# Mutational analysis of a nanobody against a translation elongation factor-like protein

The target was a translation elongation factor-like protein.

Target sequence: MSEEIIGVVKTYFSKVGVAALEVTHGKISLGNTLKIKGHTTHFEMTVGSMQKDKQAILEAEIGDVIGIKVPERVRENDTVIKVTP

Starting nanobody, numbered sequentially along the chain: EVQLVESGGGLVQPGGSLRLSCAASGGTFSRLILGWFRQAPGKEREFVAAILPSNGKTAYADSVKGRFTISADNSKNTAYLQMNSLKPEDTAVYYCAKIGANFQDDWGQGTLVTVSS

Modelled complex:
């Protein structure tokens, strides 16, 4: 099991439960397990869908700003960590 | 409007194999992300695998990597999920889905896979 910081939360859209994330290192794919951590945030999730520029995507790379559906509220600047078994 | 029809579910022994099919009609198949999700009794639906048929790129949940393979046949507008080395914990209703814009996925009716001795 390894953990890699791969991004940061940019904003949260509470009405739809979607986080905007910037990928700062590595990549994110559908099926990946993420931890999102901050002062008030601490949870894991599996990525089931991602969007960039209003289109569904399968993989995001460094520099992408993407939307993902999240199970709990997140805050700007929360850390996004990829967990690899 | 894309319509999805799943097939291929059934009863299989542990260690066995099944191949699921998802035929898509309507829409632009090559620009869809087609995926499989599954839901076991009493559990939430979980991601299994996805493919983008335009370039063949795939993604898998960690729990199925190495055992399941998703593929697509663009001439038939069909995605396939080859499931090998099946385990009792793979028992679920498997849904084909178009993973869509606005976080709105379109689902098929589901096909039951039971893995039991």
């Amino acid at each position: 099991m390894s953990e890699e910081i791969i991004g940061v939360v940019k904003t949260y859209f509470s009405k739809v439960g979607v986080a905007a994330l910037e990928v700062t290192h590595g990549k994110i794919s559908l099926g990946n397990t993420l931890k999102i951590k901050g002062h008030t945030t601490h949870f894991e999730m599996t990525v089931g869908s991602m969007q960039k520029d209003k289109q569904a995507i399968l993989e995001a790379e460094i520099g992408d700003v993407i939307g993902i559906k999240v199970p709990e509220r997140v805050r700007e600047n929360d850390t996004v960590i990829k967990v690899t078994p | 409007e894309v319509q999805l029809v799943e097939s291929g579910g059934g009863l299989v022994q542990p260690g066995g194999s099944l191949r699921l099919s998802c035929a898509a009609s309507g829409g632009t198949f090559s620009r869809l992300i087609l995926g499989w999700f599954r839901q076991a009794p009493g559990k939430e639906r979980e991601f299994v695998a996805a493919i983008l048929p335009s370039n063949g790129k795939t993604a898998y949940a960690d729990s199925v990597k190495g055992r399941f393979t998703i593929s697509a046949d663009n001439s038939k507008n069909t995605a396939y999920l080859q499931m090998n080395s099946l385990k009792p914990e793979d028992t679920a209703v498997y849904y084909c889905a178009k993973i869509g814009a606005n976080f709105q996925d379109d689902w098929g009716q589901g096909t039951l896979v039971t893995v039991s001795s």

All structures and binding effects described here were predicted computationally, not measured.

## 1. Ile33Pro, Gly100Ile, Phe103Tyr

In the starting design, the first parent, Ile33 lay against target Ala56, Ile57 and Leu58. The Gly100 backbone hydrogen-bonded to target Gln51, and Phe103 covered target Val18, Gln51, Gly67, Ile68 and Lys69. Introducing these mutations was predicted to lower binding. No reliable complex emerged, so the cause remained unclear.

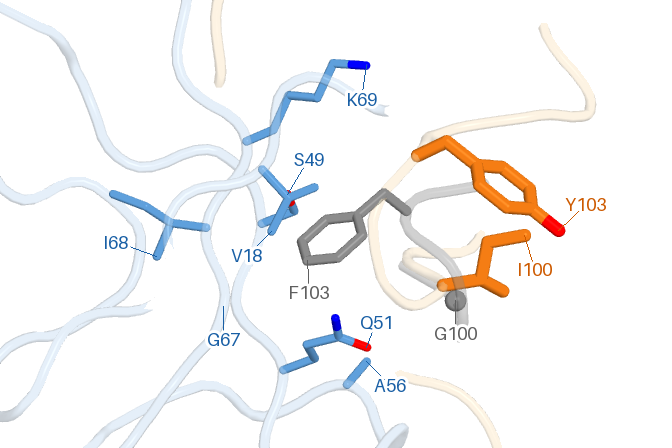
Phe103Tyr and Gly100Ile near target Val18, Gln51 and Lys69, with old side chains gray, new ones orange and target residues blue. Throughout, dashed lines are the polar contacts of just the one model drawn; a bond that most other predictions lack is treated as absent in the text.

## 2. Pro53Val, Ile99Gly, Ala101Ser, Asn102Gly

Pro53 had no stable contact. In CDR3, Ile99 met target Ser49, Ala101 grazed target Gln51 and Lys54, and the Asn102 backbone bonded to that glutamine. With these mutations, predicted affinity fell. The mutant could not be placed confidently; the added glycines may have made CDR3 too flexible.

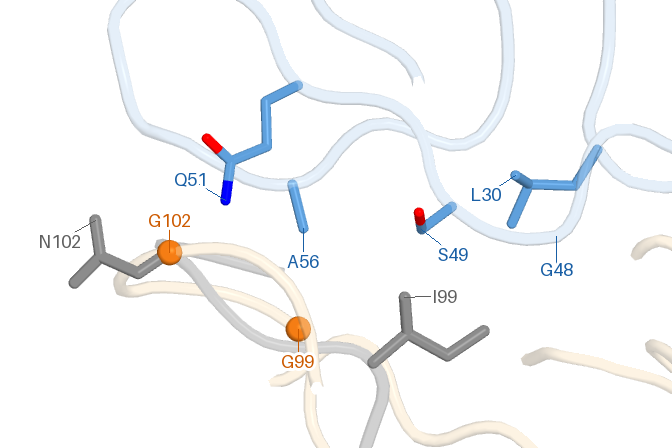
Ile99Gly and Asn102Gly near target Ser49 and Gln51.

## 3. Ile33Glu, Leu52Phe, Gly100Ser

Ile33 and, marginally, Leu52 contacted target Leu58, while Gly100 bonded to target Gln51. The mutant was modelled as a weaker binder than the parent. Its contacts were unresolved, but a charge at position 33 would plausibly suit the nonpolar target patch poorly.

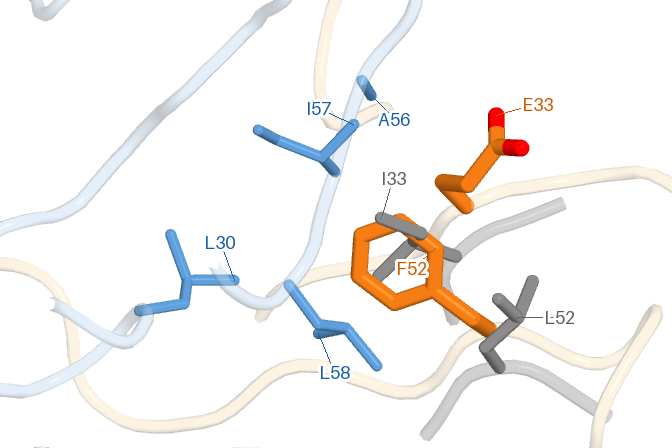
Ile33Glu and Leu52Phe near target Ala56, Ile57 and Leu58.

## 4. Ala50Pro, Leu52Phe, Phe103Trp

Ala50 and Leu52 lightly contacted target Leu58, and Phe103 occupied the surface around target Val18. The mutant's predicted grip was much looser than before. No dependable pose was obtained. Proline, which lacks a backbone NH, may have disturbed the strand leading into the CDR2 loop.

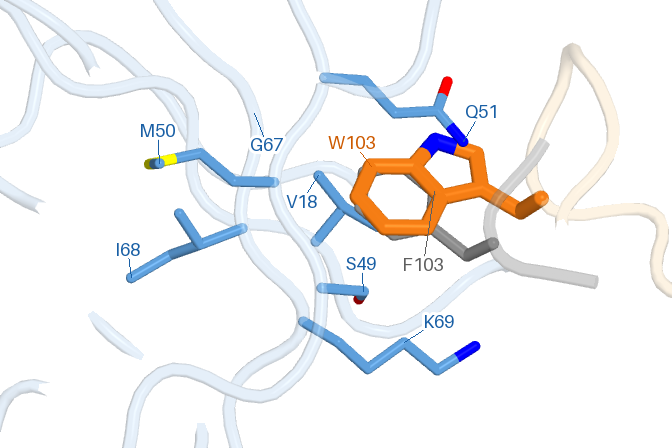
Phe103Trp near target Val18, Met50 and Lys69.

## 5. Arg31Thr, Lys57Tyr, Ala101Trp, Asn102Gln

Arg31 had no lasting contact, Lys57 formed a salt bridge with target Glu59, and Ala101 and Asn102 adjoined target Gln51. Introducing the mutations lowered computed binding. The binding mode was uncertain; losing the salt bridge or crowding CDR3 could have contributed.

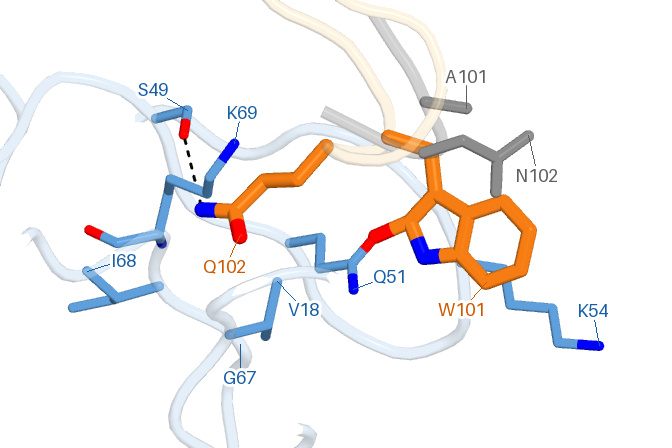
Ala101Trp and Asn102Gln near target Gln51 and Lys54.

## 6. Lys57Val, Thr58Pro, Ile99Arg

Lys57 paired with target Glu59, Thr58 brushed target Leu58, and Ile99 rested on target Ser49. With these changes, predicted affinity fell sharply. No pose was trustworthy, leaving the removed salt bridge, proline strain and a partly buried arginine as possible causes.

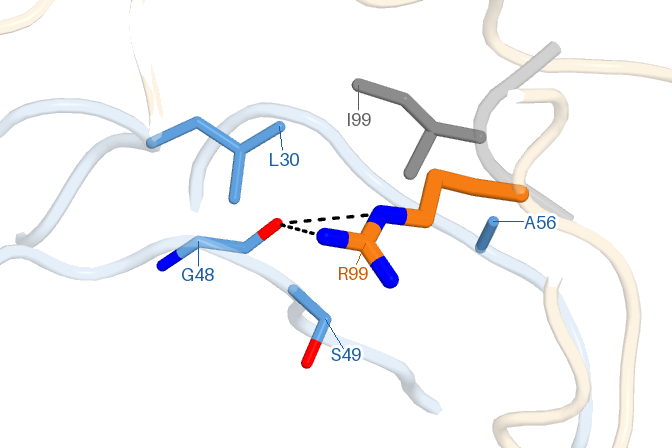
Ile99Arg near target Leu30, Gly48 and Ser49.

## 7. Arg31Phe, Ile33Val, Leu52Ile, Ala101Pro

Of these residues, only Ile33 made substantial contact, along target Ala56 to Leu58. The mutant was predicted to bind more weakly than the parent. Its placement was unreliable, though valine may have underfilled that contact or proline distorted CDR3.

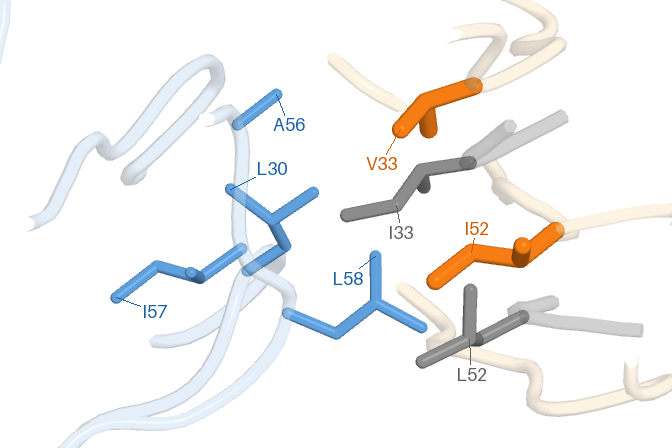
Ile33Val and Leu52Ile near target Ala56, Ile57 and Leu58.

## 8. Ile99Tyr

Ile99 packed only against target Ser49. The mutant's modelled grip was much tighter, and it became the parent.

Tyr99 kept that contact, reached target Leu30 and Ala56, and hydrogen-bonded to the target Gly48 backbone. Elsewhere, Phe37 met target Gly48, Asp62 bonded to target Thr33, and Asn102 formed a backbone-to-backbone hydrogen bond with target Lys54. The ring probably filled space that isoleucine left open, while its hydroxyl could anchor it to the target's main chain.

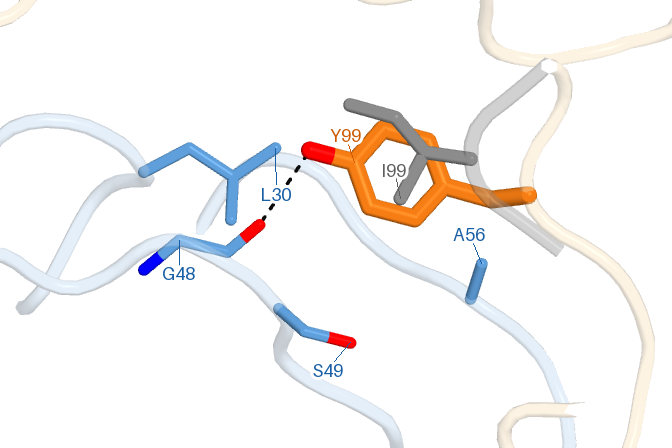
Ile99Tyr near target Leu30, Gly48, Ser49 and Ala56.

## 9. Ile33Leu, Tyr99Leu, Gly100Asp, Phe103Ile

Ile33 and Tyr99 shared target Ala56, while Gly100 and Phe103 bonded through their backbones to target Gln51. Introducing the mutations was predicted to lower binding greatly.

Leu33 preserved its position's contacts, but Leu99 and Asp100 only skimmed the target, Ile103 disengaged, and Asn102 lost its hydrogen bonds. Although Ala101 now lay against target Gln51, the smaller aliphatic side chains apparently could not replace the rings, and Asp100 may also have reshaped the loop.

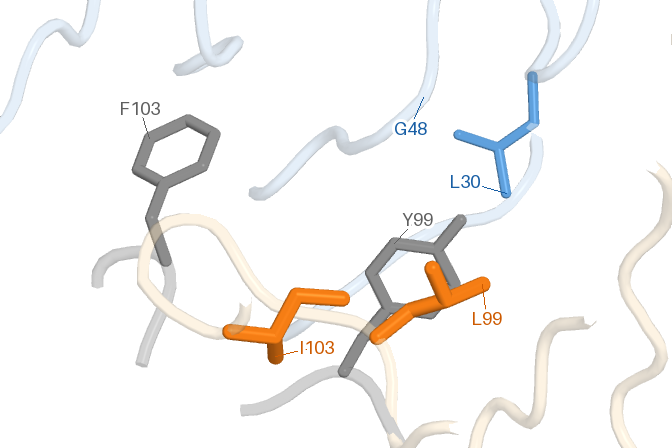
Phe103Ile and Tyr99Leu with target Leu30 and Gly48, the parent superimposed on the new pose.

## 10. Ala50Pro, Ala101Val, Asn102Gly

Both alanines made only glancing contacts, whereas Asn102 bonded to target Gln51 and Lys54. With these mutations, computed affinity fell steeply. No credible complex was found. Both mutants containing Pro50 fared very poorly, consistent with backbone disruption, although neither isolated it.

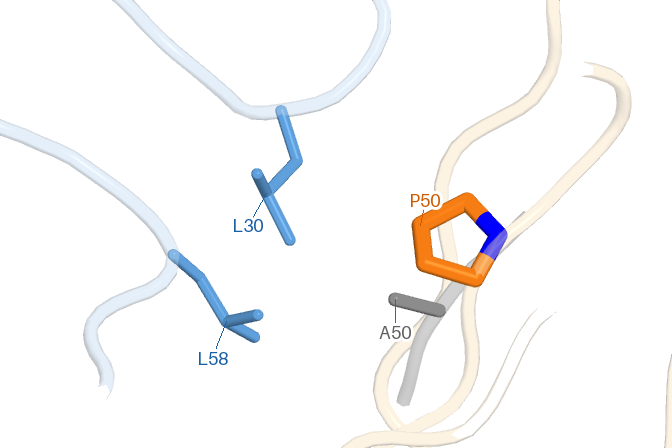
Ala50Pro near target Leu30 and Leu58.

## 11. Leu52Ser, Tyr99Ile, Phe103Glu

Leu52 grazed target Leu58, and the Tyr99 and Phe103 rings both contacted target Ser49. The mutant was modelled as a far weaker binder than the parent.

Ser52 and Ile99 made only faint contacts, and Gly100 and Asn102 lost their bonds to target Gln51. Glu103 formed a salt bridge with target Lys69, which apparently could not offset the lost aromatic packing.

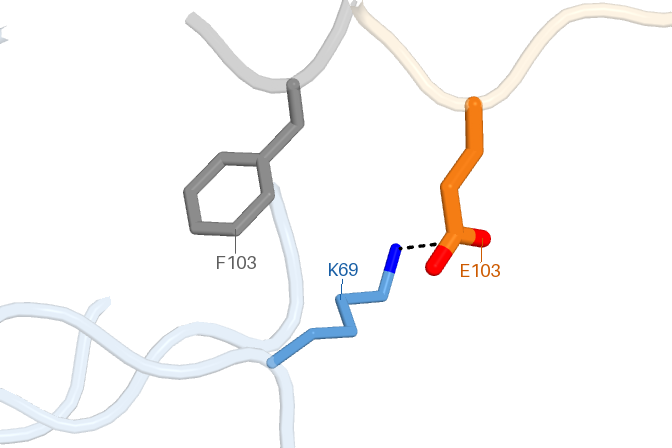
Phe103Glu with target Lys69, the parent superimposed on the new pose.

## 12. Leu34Met, Leu52Arg, Ala101Ser, Phe103Trp

Leu34 had no stable contact, Leu52 and Ala101 were peripheral, and Phe103 covered target Val18, Ser49, Gln51, Gly67 and Lys69. The predicted grip was tighter than before, and all four mutations were carried forward.

Trp103 added target Met50 and Ile68, and Arg52 hydrogen-bonded to the target Ala56 backbone. Met34 stayed off the interface, Ser101 remained marginal, and Asp62 lost its bond to target Thr33. The larger ring and the arginine bond were plausible contributors, but neither was tested alone.

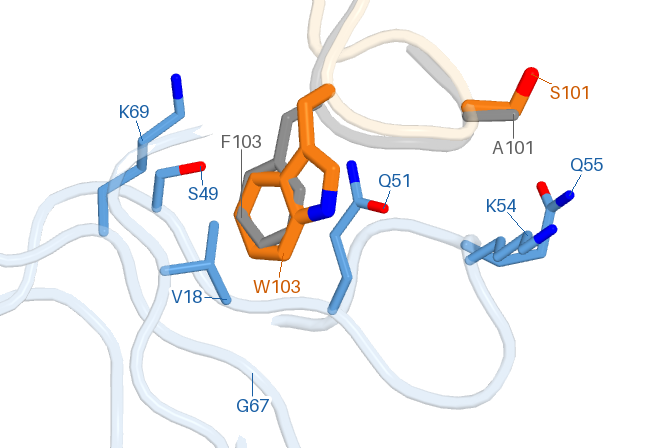
Phe103Trp and Ala101Ser near target Val18, Gln51, Lys54 and Lys69.

## 13. Thr28Ile

Thr28, in CDR1, had no persistent target contact. Introducing isoleucine left predicted binding about the same, and the parent was retained. Ile28 also stayed clear of the target, which probably explained the result, although the Asp62 bond to target Thr33 reappeared.

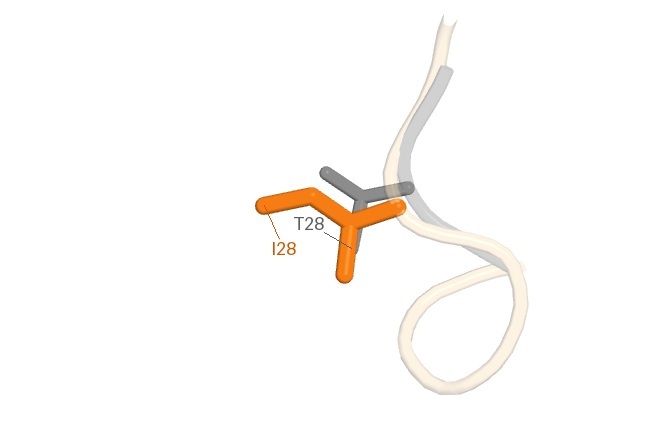
Thr28Ile, with no target residue near enough to draw.

## 14. Trp103His

Trp103 spanned target Val18, Ser49 to Gln51, and Gly67 to Lys69. With histidine there, predicted affinity fell sharply.

His103 gained a backbone hydrogen bond to target Lys69 but lost target Ser49, Met50 and Ile68, and Asn102 lost its bond to target Lys54. This single mutation suggested that a small, polar ring could not adequately cover these target strands.

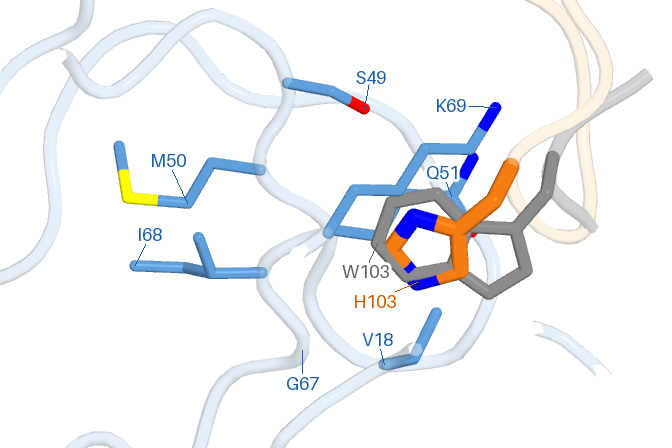
Trp103His near target Val18, Ser49, Met50 and Ile68.

## 15. Ile33Ser, Asn102Tyr, Trp103Ser

Ile33 lay along target Ala56 to Leu58, Asn102 engaged target Gln51 and Lys54, and Trp103 covered the adjacent target strands. The mutant was predicted to be much the weaker binder. Its contacts could not be assigned, but the serines probably removed hydrophobic packing at both patches.

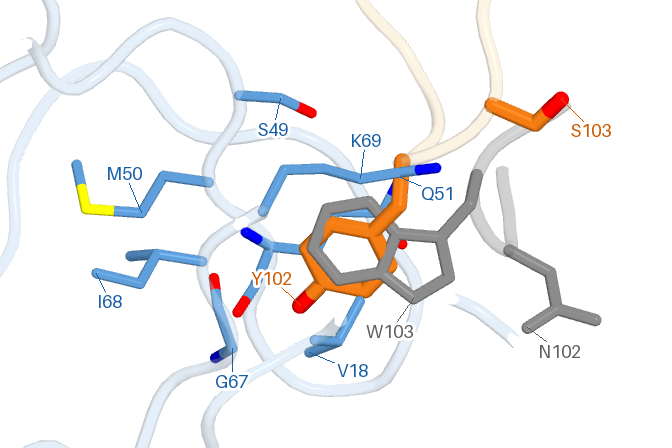
Trp103Ser and Asn102Tyr near target Val18, Gln51 and Lys69, the mutant superimposed on the parent's pose.

## 16. Arg31Lys, Leu32Met, Ile33Leu

Among these CDR1 residues, only Ile33 consistently contacted the target, at Ala56, Ile57 and Leu58. The mutant's computed grip was tighter, and it became the parent. Leu33 met the same residues, while Lys31 and Met32 made no stable contact, so the contacts at these positions did not explain the gain.

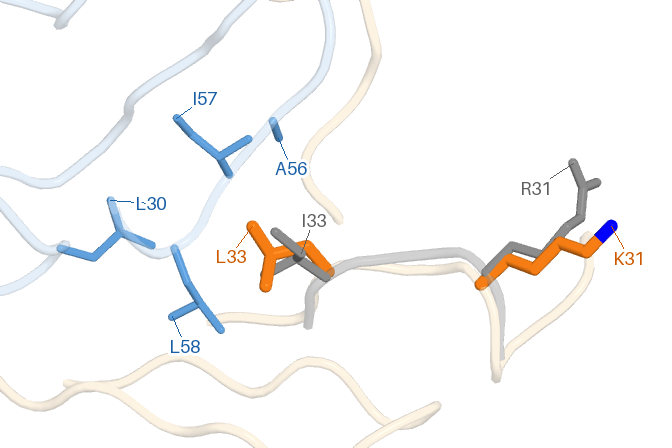
Ile33Leu and Arg31Lys with target Ala56, Ile57 and Leu58.

## Final design and target preferences

Mutant 16 was the best overall, with predicted binding far stronger than at the start. It carried Arg31Lys, Leu32Met, Ile33Leu, Leu34Met, Leu52Arg, Ile99Tyr, Ala101Ser and Phe103Trp.

Final sequence: EVQLVESGGGLVQPGGSLRLSCAASGGTFSKMLMGWFRQAPGKEREFVAAIRPSNGKTAYADSVKGRFTISADNSKNTAYLQMNSLKPEDTAVYYCAKYGSNWQDDWGQGTLVTVSS

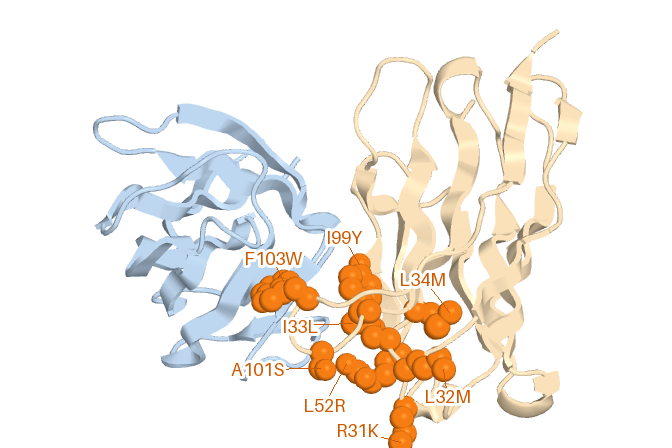
The final complex, with the target pale blue, the binder pale orange and side chains that differ from the start as orange spheres.

The predictions favored two large aromatics in CDR3: Tyr99, packing around target Leu30 and Ser49 while bonding to the target Gly48 backbone, and Trp103, spanning the strands beside target Val18. Between them, Gly100 and Asn102 supplied backbone hydrogen bonds to target Gln51, with Asn102 also holding target Lys54.

The favored design also placed aliphatic Leu33 against target Ala56 to Leu58, the long hydrogen-bond donor Arg52 at the target Ala56 backbone, and positively charged Lys57 opposite target Glu59. Framework Phe37, Phe47 and Ala59 covered the area around target Leu30 and Gly48, and Asp62 bonded to target Thr33.

The predictions disfavored smaller or charged side chains at binder positions 99 and 103, polar residues at 33, replacement of Gly100 or Asn102, and new prolines near the interface. Most of these were tested only in combination, so the firmest preferences were tyrosine over isoleucine at 99 and tryptophan over histidine at 103.